# Reading an antibody interface on a DNA repair methyltransferase

An arginine on one of the target's helices sits at the centre of this site, surrounded by loops from both antibody chains. The target is a methylated-DNA--protein-cysteine methyltransferase from Oscillospiraceae, possibly a single domain of it, and the binder is an antibody Fv. All structures here are computer models, and every effect on binding is predicted from them rather than measured.

Target sequence: MEFHQKIYELVRRIPYGKVSSYGQLAVLAGRPGAARAVGHAMRVCRDPSIPCHRVVHQDGSTTASFDAIERHTQQRLLEAEGVLFSSDHKVIMSQFQWRPEIS

Starting design: VH: EVQLVESGGGLVQPGGSLRLSCAASGFTISTYYIHWVRQAPGKGLEWLGEIKLRDDEIDYADSVKGRFTISADTSKNTAYLQMNSLRAEDTAVYYCARDRDYYDPNGIAYWGQGTLVTVSS VL: DIQMTQSPSSLSASVGDRVTITCRASQDIYDKLAWYQQKPGKAPKLLIYSASTLQSGVPSRFSGSGSGTDFTLTISSLQPEDFATYYCQQLLMAPLTFGQGTKVEIK

In silico complex, binder last:
Amino acid sequence: MEFHQKIYELVRRIPYGKVSSYGQLAVLAGRPGAARAVGHAMRVCRDPSIPCHRVVHQDGSTTASFDAIERHTQQRLLEAEGVLFSSDHKVIMSQFQWRPEIS
Amino acid sequence: EVQLVESGGGLVQPGGSLRLSCAASGFTISTYYIHWVRQAPGKGLEWLGEIKLRDDEIDYADSVKGRFTISADTSKNTAYLQMNSLRAEDTAVYYCARDRDYYDPNGIAYWGQGTLVTVSS
Amino acid sequence: DIQMTQSPSSLSASVGDRVTITCRASQDIYDKLAWYQQKPGKAPKLLIYSASTLQSGVPSRFSGSGSGTDFTLTISSLQPEDFATYYCQQLLMAPLTFGQGTKVEIK
């Protein structure tokens, strides 16, 4: 399985109203040093069924892929799912980061 | 203007420790990957590790993992390389460096002048 | 880890020659390959990023090609200032390995 396809499978698993980060996806893919490669996979994703808007930076900031044309596009998409942002436009990661474990 | 300035190099005995600093100006250190790269006399480039605070990401080469620690202080806009248990083979010029672009980090465009670390008894 | 193998390790050339340096990755790195030039006593200088994109300020006689595992740096007409050591580096995933370098010497 190509690395990009493994990342896209993991992104599809991010629940509605939750987020993940590049580093978290790299760890879940079994490649903890691959956060750069996760970023590349997100930038080249062309499949609109993959919820790439649910992937943010670990500090909760939105990614340039979504905000390159219009600021806060990713924030608006996530807010529509009930995700809360701080006044400095970062996801409240303590509340919204996906925890893909037995819970 | 983007600048990176290394400091803290010098002579140290085997088994010793040394901390290198990488003072950055012209950009906010937390949003970019900051790399440490060394070059032993007459040898090629060796990537040692990277830090990107925005993503809480720190990575190391196997050759230094467990002995070297990369950190950064956003209030001083400075990255650090803590080197412990130094060996003769750690003798090198140490560079800090930054990718050309934070969005697509696809090449290391900004380099400091380097600082020499000599490990000798 | 991704190994990067450069070829040749050194070469001799004359001003005006076409020079080709190759770099092979041990696995697919897409276009995540950079080329650097280094002169003695100086920090490396980025020449090419994303396998084929010329860094700002780099002369057009430098070009890069390739994707996947096989990459080439070409200098179309070697100039006196091009005698240096050249490195490739993969930037797909850590550790971000360099090739061993290619020294280009005056003939």

Numbering runs sequentially along each chain, not by an antibody convention. Binder residues are marked heavy or light, and all others belong to the target.

The central arginine is Arg36. In the starting model it forms salt bridges with heavy Glu50 and Asp99 and lies against heavy Tyr33, heavy Pro105 and light Leu96. Farther along the same helix, His40 meets light Lys32, and Arg43 pairs with heavy Asp104. CDR-H2 covers the target loop from His57 to Asp59.

Each mutant is compared with the template, meaning the best design so far.

## Mutant 1

What does light p.Leu92Trp do in CDR-L3?

Result: The replacement is predicted to be strongly beneficial, and this mutant becomes the template.

Leucine touches only Ala37, with which it also shares a backbone hydrogen bond. Tryptophan loses that bond but stays against Ala37 and extends to Phe3, His4 and His40. Its broad ring system probably helps by spanning the surface between two target helices. Nearby, the backbone of light Leu91 gains a hydrogen bond to His40, while heavy His35 and Tyr103 give up some contacts.

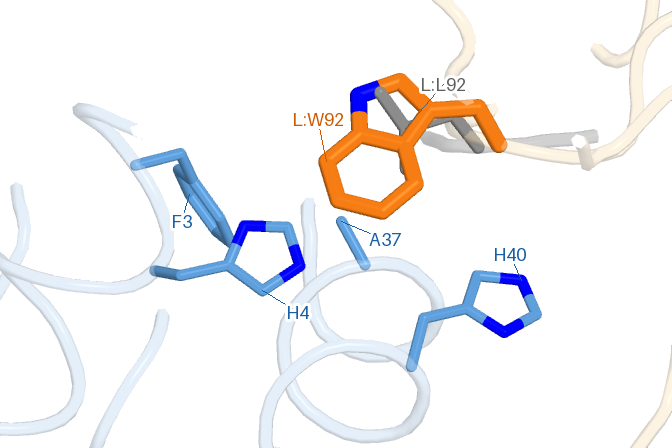
Light p.Leu92Trp, with the old side chain in gray, the new one in orange, and target Phe3, His4, Ala37 and His40 in blue. In every panel, a dashed line is a polar contact in that particular model; the description keeps to bonds found in a majority of the models.

## Mutant 2

How does light p.Trp92Asn compare at the same position?

Result: It ranks lower, so tryptophan stays.

Asparagine only grazes Arg36, Ala37 and His40, and no longer reaches Phe3 or His4. A small polar amide apparently cannot replace the surface that the indole covers, even though heavy Tyr103 picks up contacts with Arg43 and Ser65.

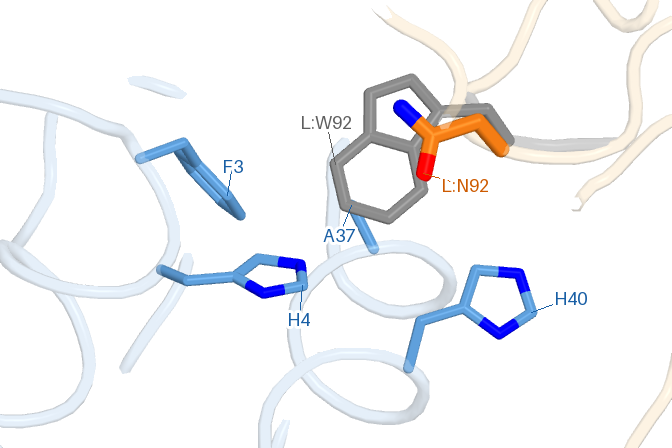
Light p.Trp92Asn beside target Phe3, His4, Ala37 and His40.

## Mutant 3

What follows from light p.Lys32Tyr in CDR-L1?

Result: The change is predicted to be strongly deleterious, and the template keeps its lysine.

Both side chains rest against His40, so the contacts do not explain the drop. One possibility is that this spot accommodates a flexible, positively charged chain better than a rigid ring.

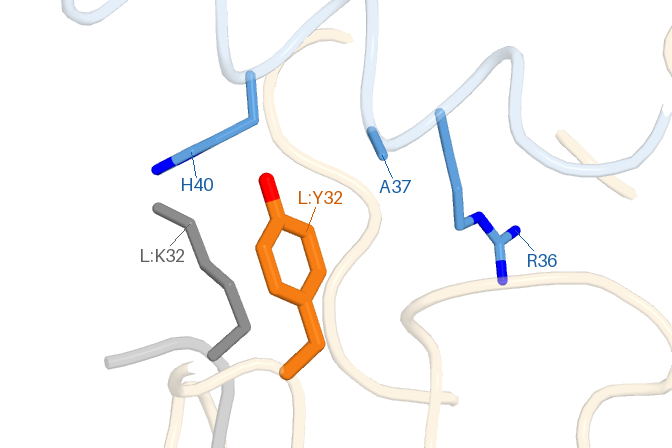
Light p.Lys32Tyr with target Arg36, Ala37 and His40.

## Mutant 4

In CDR-H2, what is the effect of heavy p.Arg54His?

Result: This mutant ranks below the template and is set aside.

In the template, arginine lies along His57 and Asp59, forms a salt bridge with Asp59 and hydrogen bonds to Ser61. Histidine keeps the packing and the backbone bond to Asp59, and adds a backbone bond to Gln58, but loses the salt bridge and the Ser61 bond. Being shorter and usually uncharged, it probably complements this acidic loop less well.

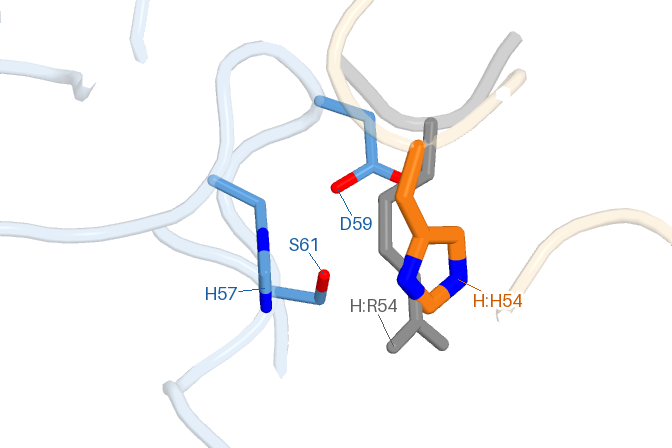
Heavy p.Arg54His next to target His57, Asp59 and Ser61.

## Mutant 5

How does the design respond to heavy p.Tyr33Ile in CDR-H1?

Result: It ranks far lower, and tyrosine is retained.

Tyrosine sits against Arg36, whereas isoleucine hardly reaches it. An aromatic ring offers arginine a flat face and can attract its positive charge, which a branched aliphatic group cannot do. The light chain also loses the Leu91 bond to His40 and the Trp92 contact with His4, suggesting a wider disturbance.

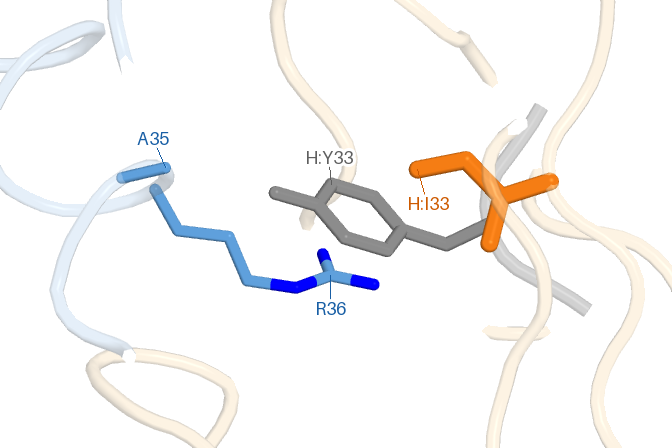
Heavy p.Tyr33Ile with target Ala35 and Arg36.

## Mutant 6

What happens with light p.Met93Asp in CDR-L3?

Result: A strongly deleterious effect is predicted, leaving the template unchanged.

Methionine lies against Arg31 and Ala34. Aspartate forms a salt bridge with Arg31 and touches Ala37, but leaves Ala34. The likely problem is the cost of taking a carboxylate out of water and placing it among alanines. A new salt bridge does not necessarily repay lost nonpolar contact.

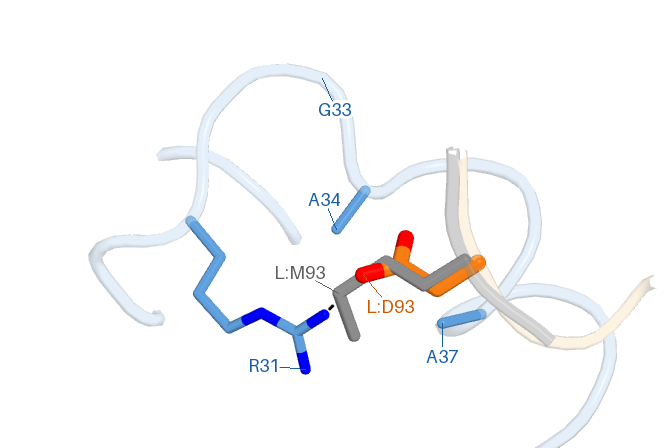
Light p.Met93Asp among target Arg31, Gly33, Ala34 and Ala37.

## Mutant 7

Where does heavy p.Tyr33Leu rank?

Result: It ranks far below the template, so tyrosine again stays.

Like isoleucine, leucine makes only glancing contact with Arg36, and heavy Asp56 also loses touch with Gln58. Moving the branch point does not help, which suggests that hydrophobicity alone is insufficient here.

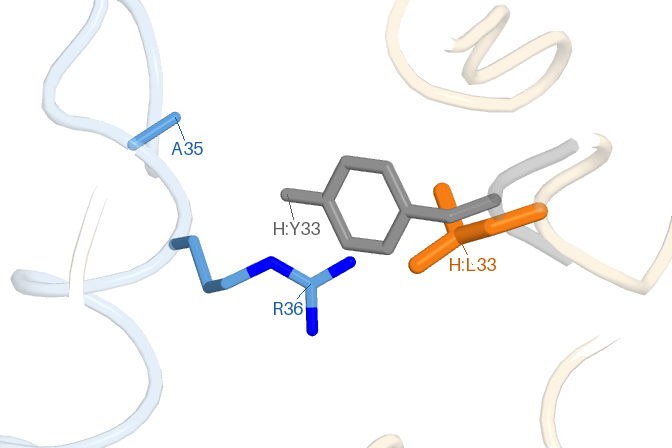
Heavy p.Tyr33Leu with target Ala35 and Arg36.

## Mutant 8

What does heavy p.Ser30Tyr change in CDR-H1?

Result: The replacement is predicted to be beneficial and is carried into the template.

Serine has no consistent contact with the target. Tyrosine reaches Asp59, resting against it and forming a hydrogen bond. Heavy Arg54 gives up its own packing against that residue. The gain plausibly comes from a side chain long enough to cross the gap, with a hydroxyl suited to an acidic partner.

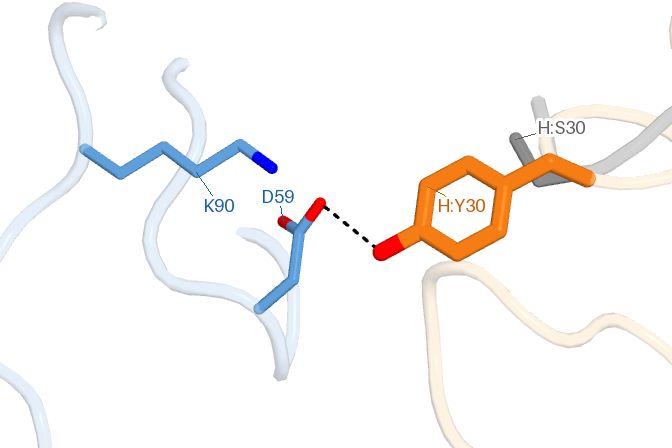
Heavy p.Ser30Tyr near target Asp59 and Lys90.

## Mutant 9

How does heavy p.Tyr30Asn fare at that position?

Result: The mutant ranks lower, and the template keeps tyrosine.

Asparagine can donate hydrogen bonds, but like serine it makes no lasting contact with the target. Heavy Arg54 settles back against Asp59 and heavy Tyr103 gains contacts, without making up the difference. Polarity seems to be of little use here without reach.

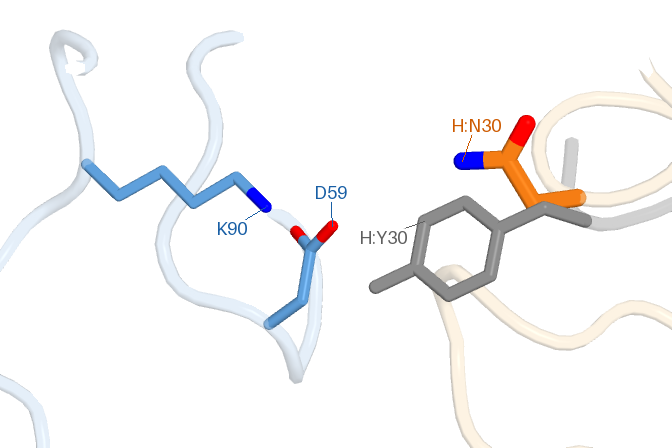
Heavy p.Tyr30Asn near target Asp59 and Lys90.

## Mutant 10

What is the consequence of heavy p.Asn106Asp in CDR-H3?

Result: It is predicted to be neutral and is not adopted.

Neither side chain engages the target consistently. The added negative charge has no direct partner across the interface, which probably explains why it matters so little.

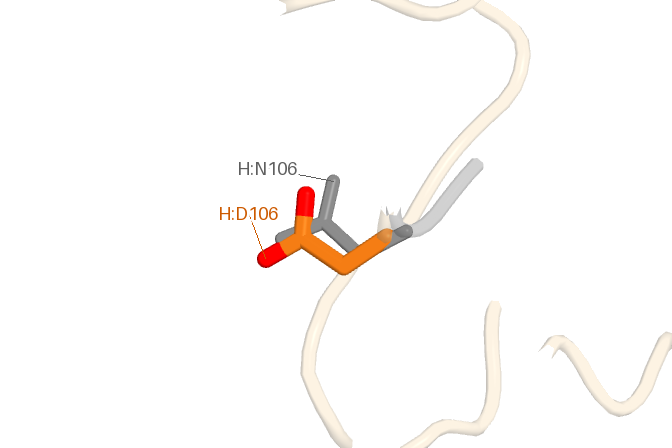
Heavy p.Asn106Asp, with no target residue close enough to be drawn.

## Mutant 11

What is the combined effect of heavy p.Tyr30Ser, heavy p.Glu57Leu, light p.Tyr30Ser and light p.Lys32Glu?

Result: Together they are predicted to be strongly deleterious, and none is kept.

Heavy Ser30 loses the contacts with Asp59, undoing the gain of mutant 8. Light Ser30 only brushes Met1, where tyrosine lies against both Met1 and His4. Light Glu32 removes the repulsion between lysine and Arg43 but scarcely meets His40. In CDR-H2, heavy Leu57 gains contact with Ala35.

Light Trp92 also loses His4 and His40, and heavy Pro105 no longer rests against Arg36. The heavy position 30 reversal probably contributes to the drop, but this mutant cannot apportion the rest.

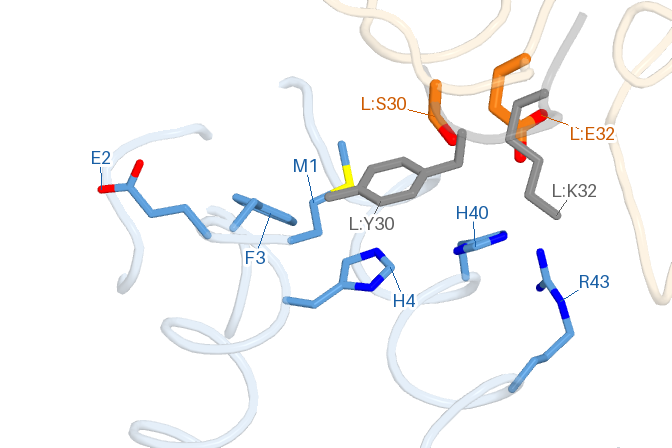
Light p.Tyr30Ser and p.Lys32Glu with target Met1, Glu2, Phe3, His4, His40 and Arg43.

## Mutant 12

What does light p.Tyr30Ser do on its own?

Result: Alone it ranks lower than the template, which remains as it is.

Tyrosine covers Met1 and His4 at the target's amino terminus, while serine makes no stable contact. Losing touch with this edge of the site probably costs something. It may account for part of the larger drop in mutant 11.

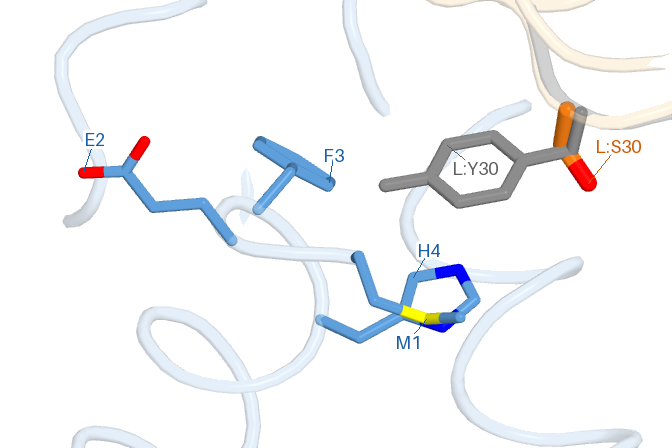
Light p.Tyr30Ser beside target Met1, Glu2, Phe3 and His4.

## Mutant 13

How do heavy p.Glu57Ile, light p.Asp31Asn, light p.Lys32Arg and light p.Met93Phe perform together?

Result: The combination ranks higher, and all these replacements enter the template.

Heavy Ile57 rests against Ala35, which glutamate only skims. Light Asn31 comes into faint contact with His40, where aspartate has no steady partner. Light Arg32 behaves like lysine, lying against His40 with its charge still close to Arg43. Light Phe93 keeps methionine's contacts with Arg31, Ala34 and Ala37 and adds Phe3, while neighbouring light Ala94 gains contact with Gly33.

More nonpolar contact around the alanines and Phe3 is a reasonable explanation, but no single replacement can be credited, because none is tested alone.

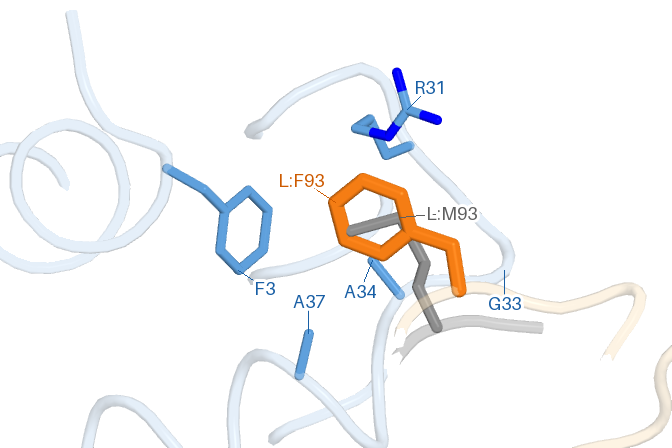
Light p.Met93Phe among target Phe3, Arg31, Gly33, Ala34 and Ala37.

## Mutant 14

What comes of heavy p.Tyr33Met?

Result: The prediction is deleterious, so tyrosine remains.

Methionine is flexible and unbranched, yet it too makes only marginal contact with Arg36. The drop is smaller than with isoleucine or leucine, although the template now differs. All three results fit a preference for an aromatic face beside this arginine.

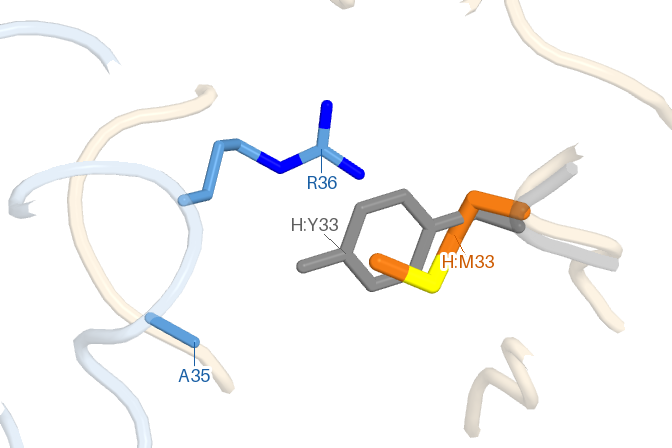
Heavy p.Tyr33Met with target Ala35 and Arg36.

## Mutant 15

How does light p.Tyr30Asn affect the design?

Result: The replacement is predicted to be neutral, and the template is kept.

Tyrosine lies against His4, whereas asparagine lightly touches Met1, His4 and His40. A ring is therefore not essential here. Asparagine may preserve enough contact where serine does not, or the newer template may depend less on this position.

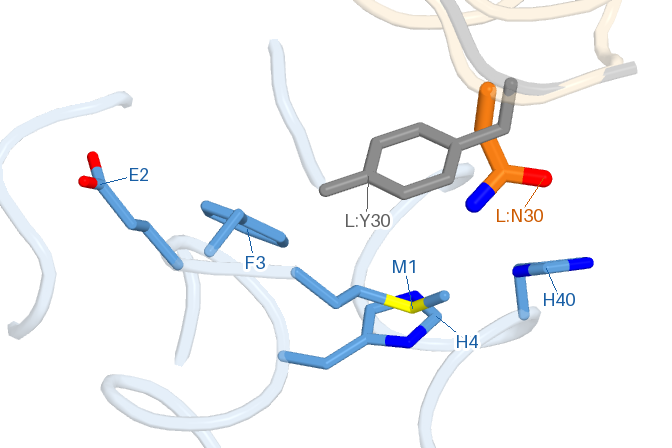
Light p.Tyr30Asn with target Met1, Glu2, Phe3, His4 and His40.

## The resulting design

Mutant 13 is the best design overall. It ranks far higher than the start, and its interface is predicted with confidence. It carries heavy p.Ser30Tyr and p.Glu57Ile, with light p.Asp31Asn, p.Lys32Arg, p.Leu92Trp and p.Met93Phe.

Final design: VH: EVQLVESGGGLVQPGGSLRLSCAASGFTIYTYYIHWVRQAPGKGLEWLGEIKLRDDIIDYADSVKGRFTISADTSKNTAYLQMNSLRAEDTAVYYCARDRDYYDPNGIAYWGQGTLVTVSS VL: DIQMTQSPSSLSASVGDRVTITCRASQDIYNRLAWYQQKPGKAPKLLIYSASTLQSGVPSRFSGSGSGTDFTLTISSLQPEDFATYYCQQLWFAPLTFGQGTKVEIK

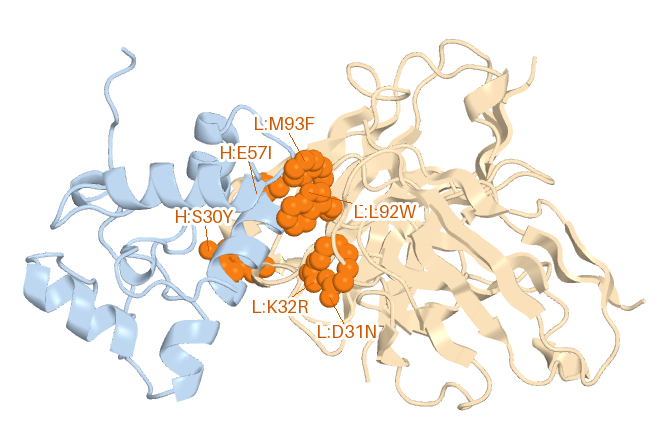
The whole final complex, with the target in pale blue, the binder in pale orange, and side chains that differ from the start as orange spheres.

## What this target asks of a binder

Around Arg36, the predictions favor tyrosine at heavy 33 over any aliphatic side chain tried. The modelled salt bridges from heavy Glu50 and Asp99 to Arg36, and from heavy Asp104 to Arg43, persist in the final design, although no mutant tests them.

Across Phe3, His4, Ala37 and His40, the predictions favor a large aromatic side chain, with tryptophan at light 92 giving the clearest gain. At the Asp59 loop they favor long hydrogen bond donors, namely tyrosine at heavy 30 and arginine at heavy 54. Nonpolar residues at light 93 and heavy 57, and a flexible basic residue at light 32, fit the best design, though phenylalanine, isoleucine and arginine there are supported only as part of a combination.

The predictions argue against aspartate at light 93, tyrosine at light 32, histidine at heavy 54, and short polar side chains at heavy 30 or light 92. Light 30 tolerates asparagine but fares worse with serine, and heavy 106 is indifferent to an amide-to-acid change.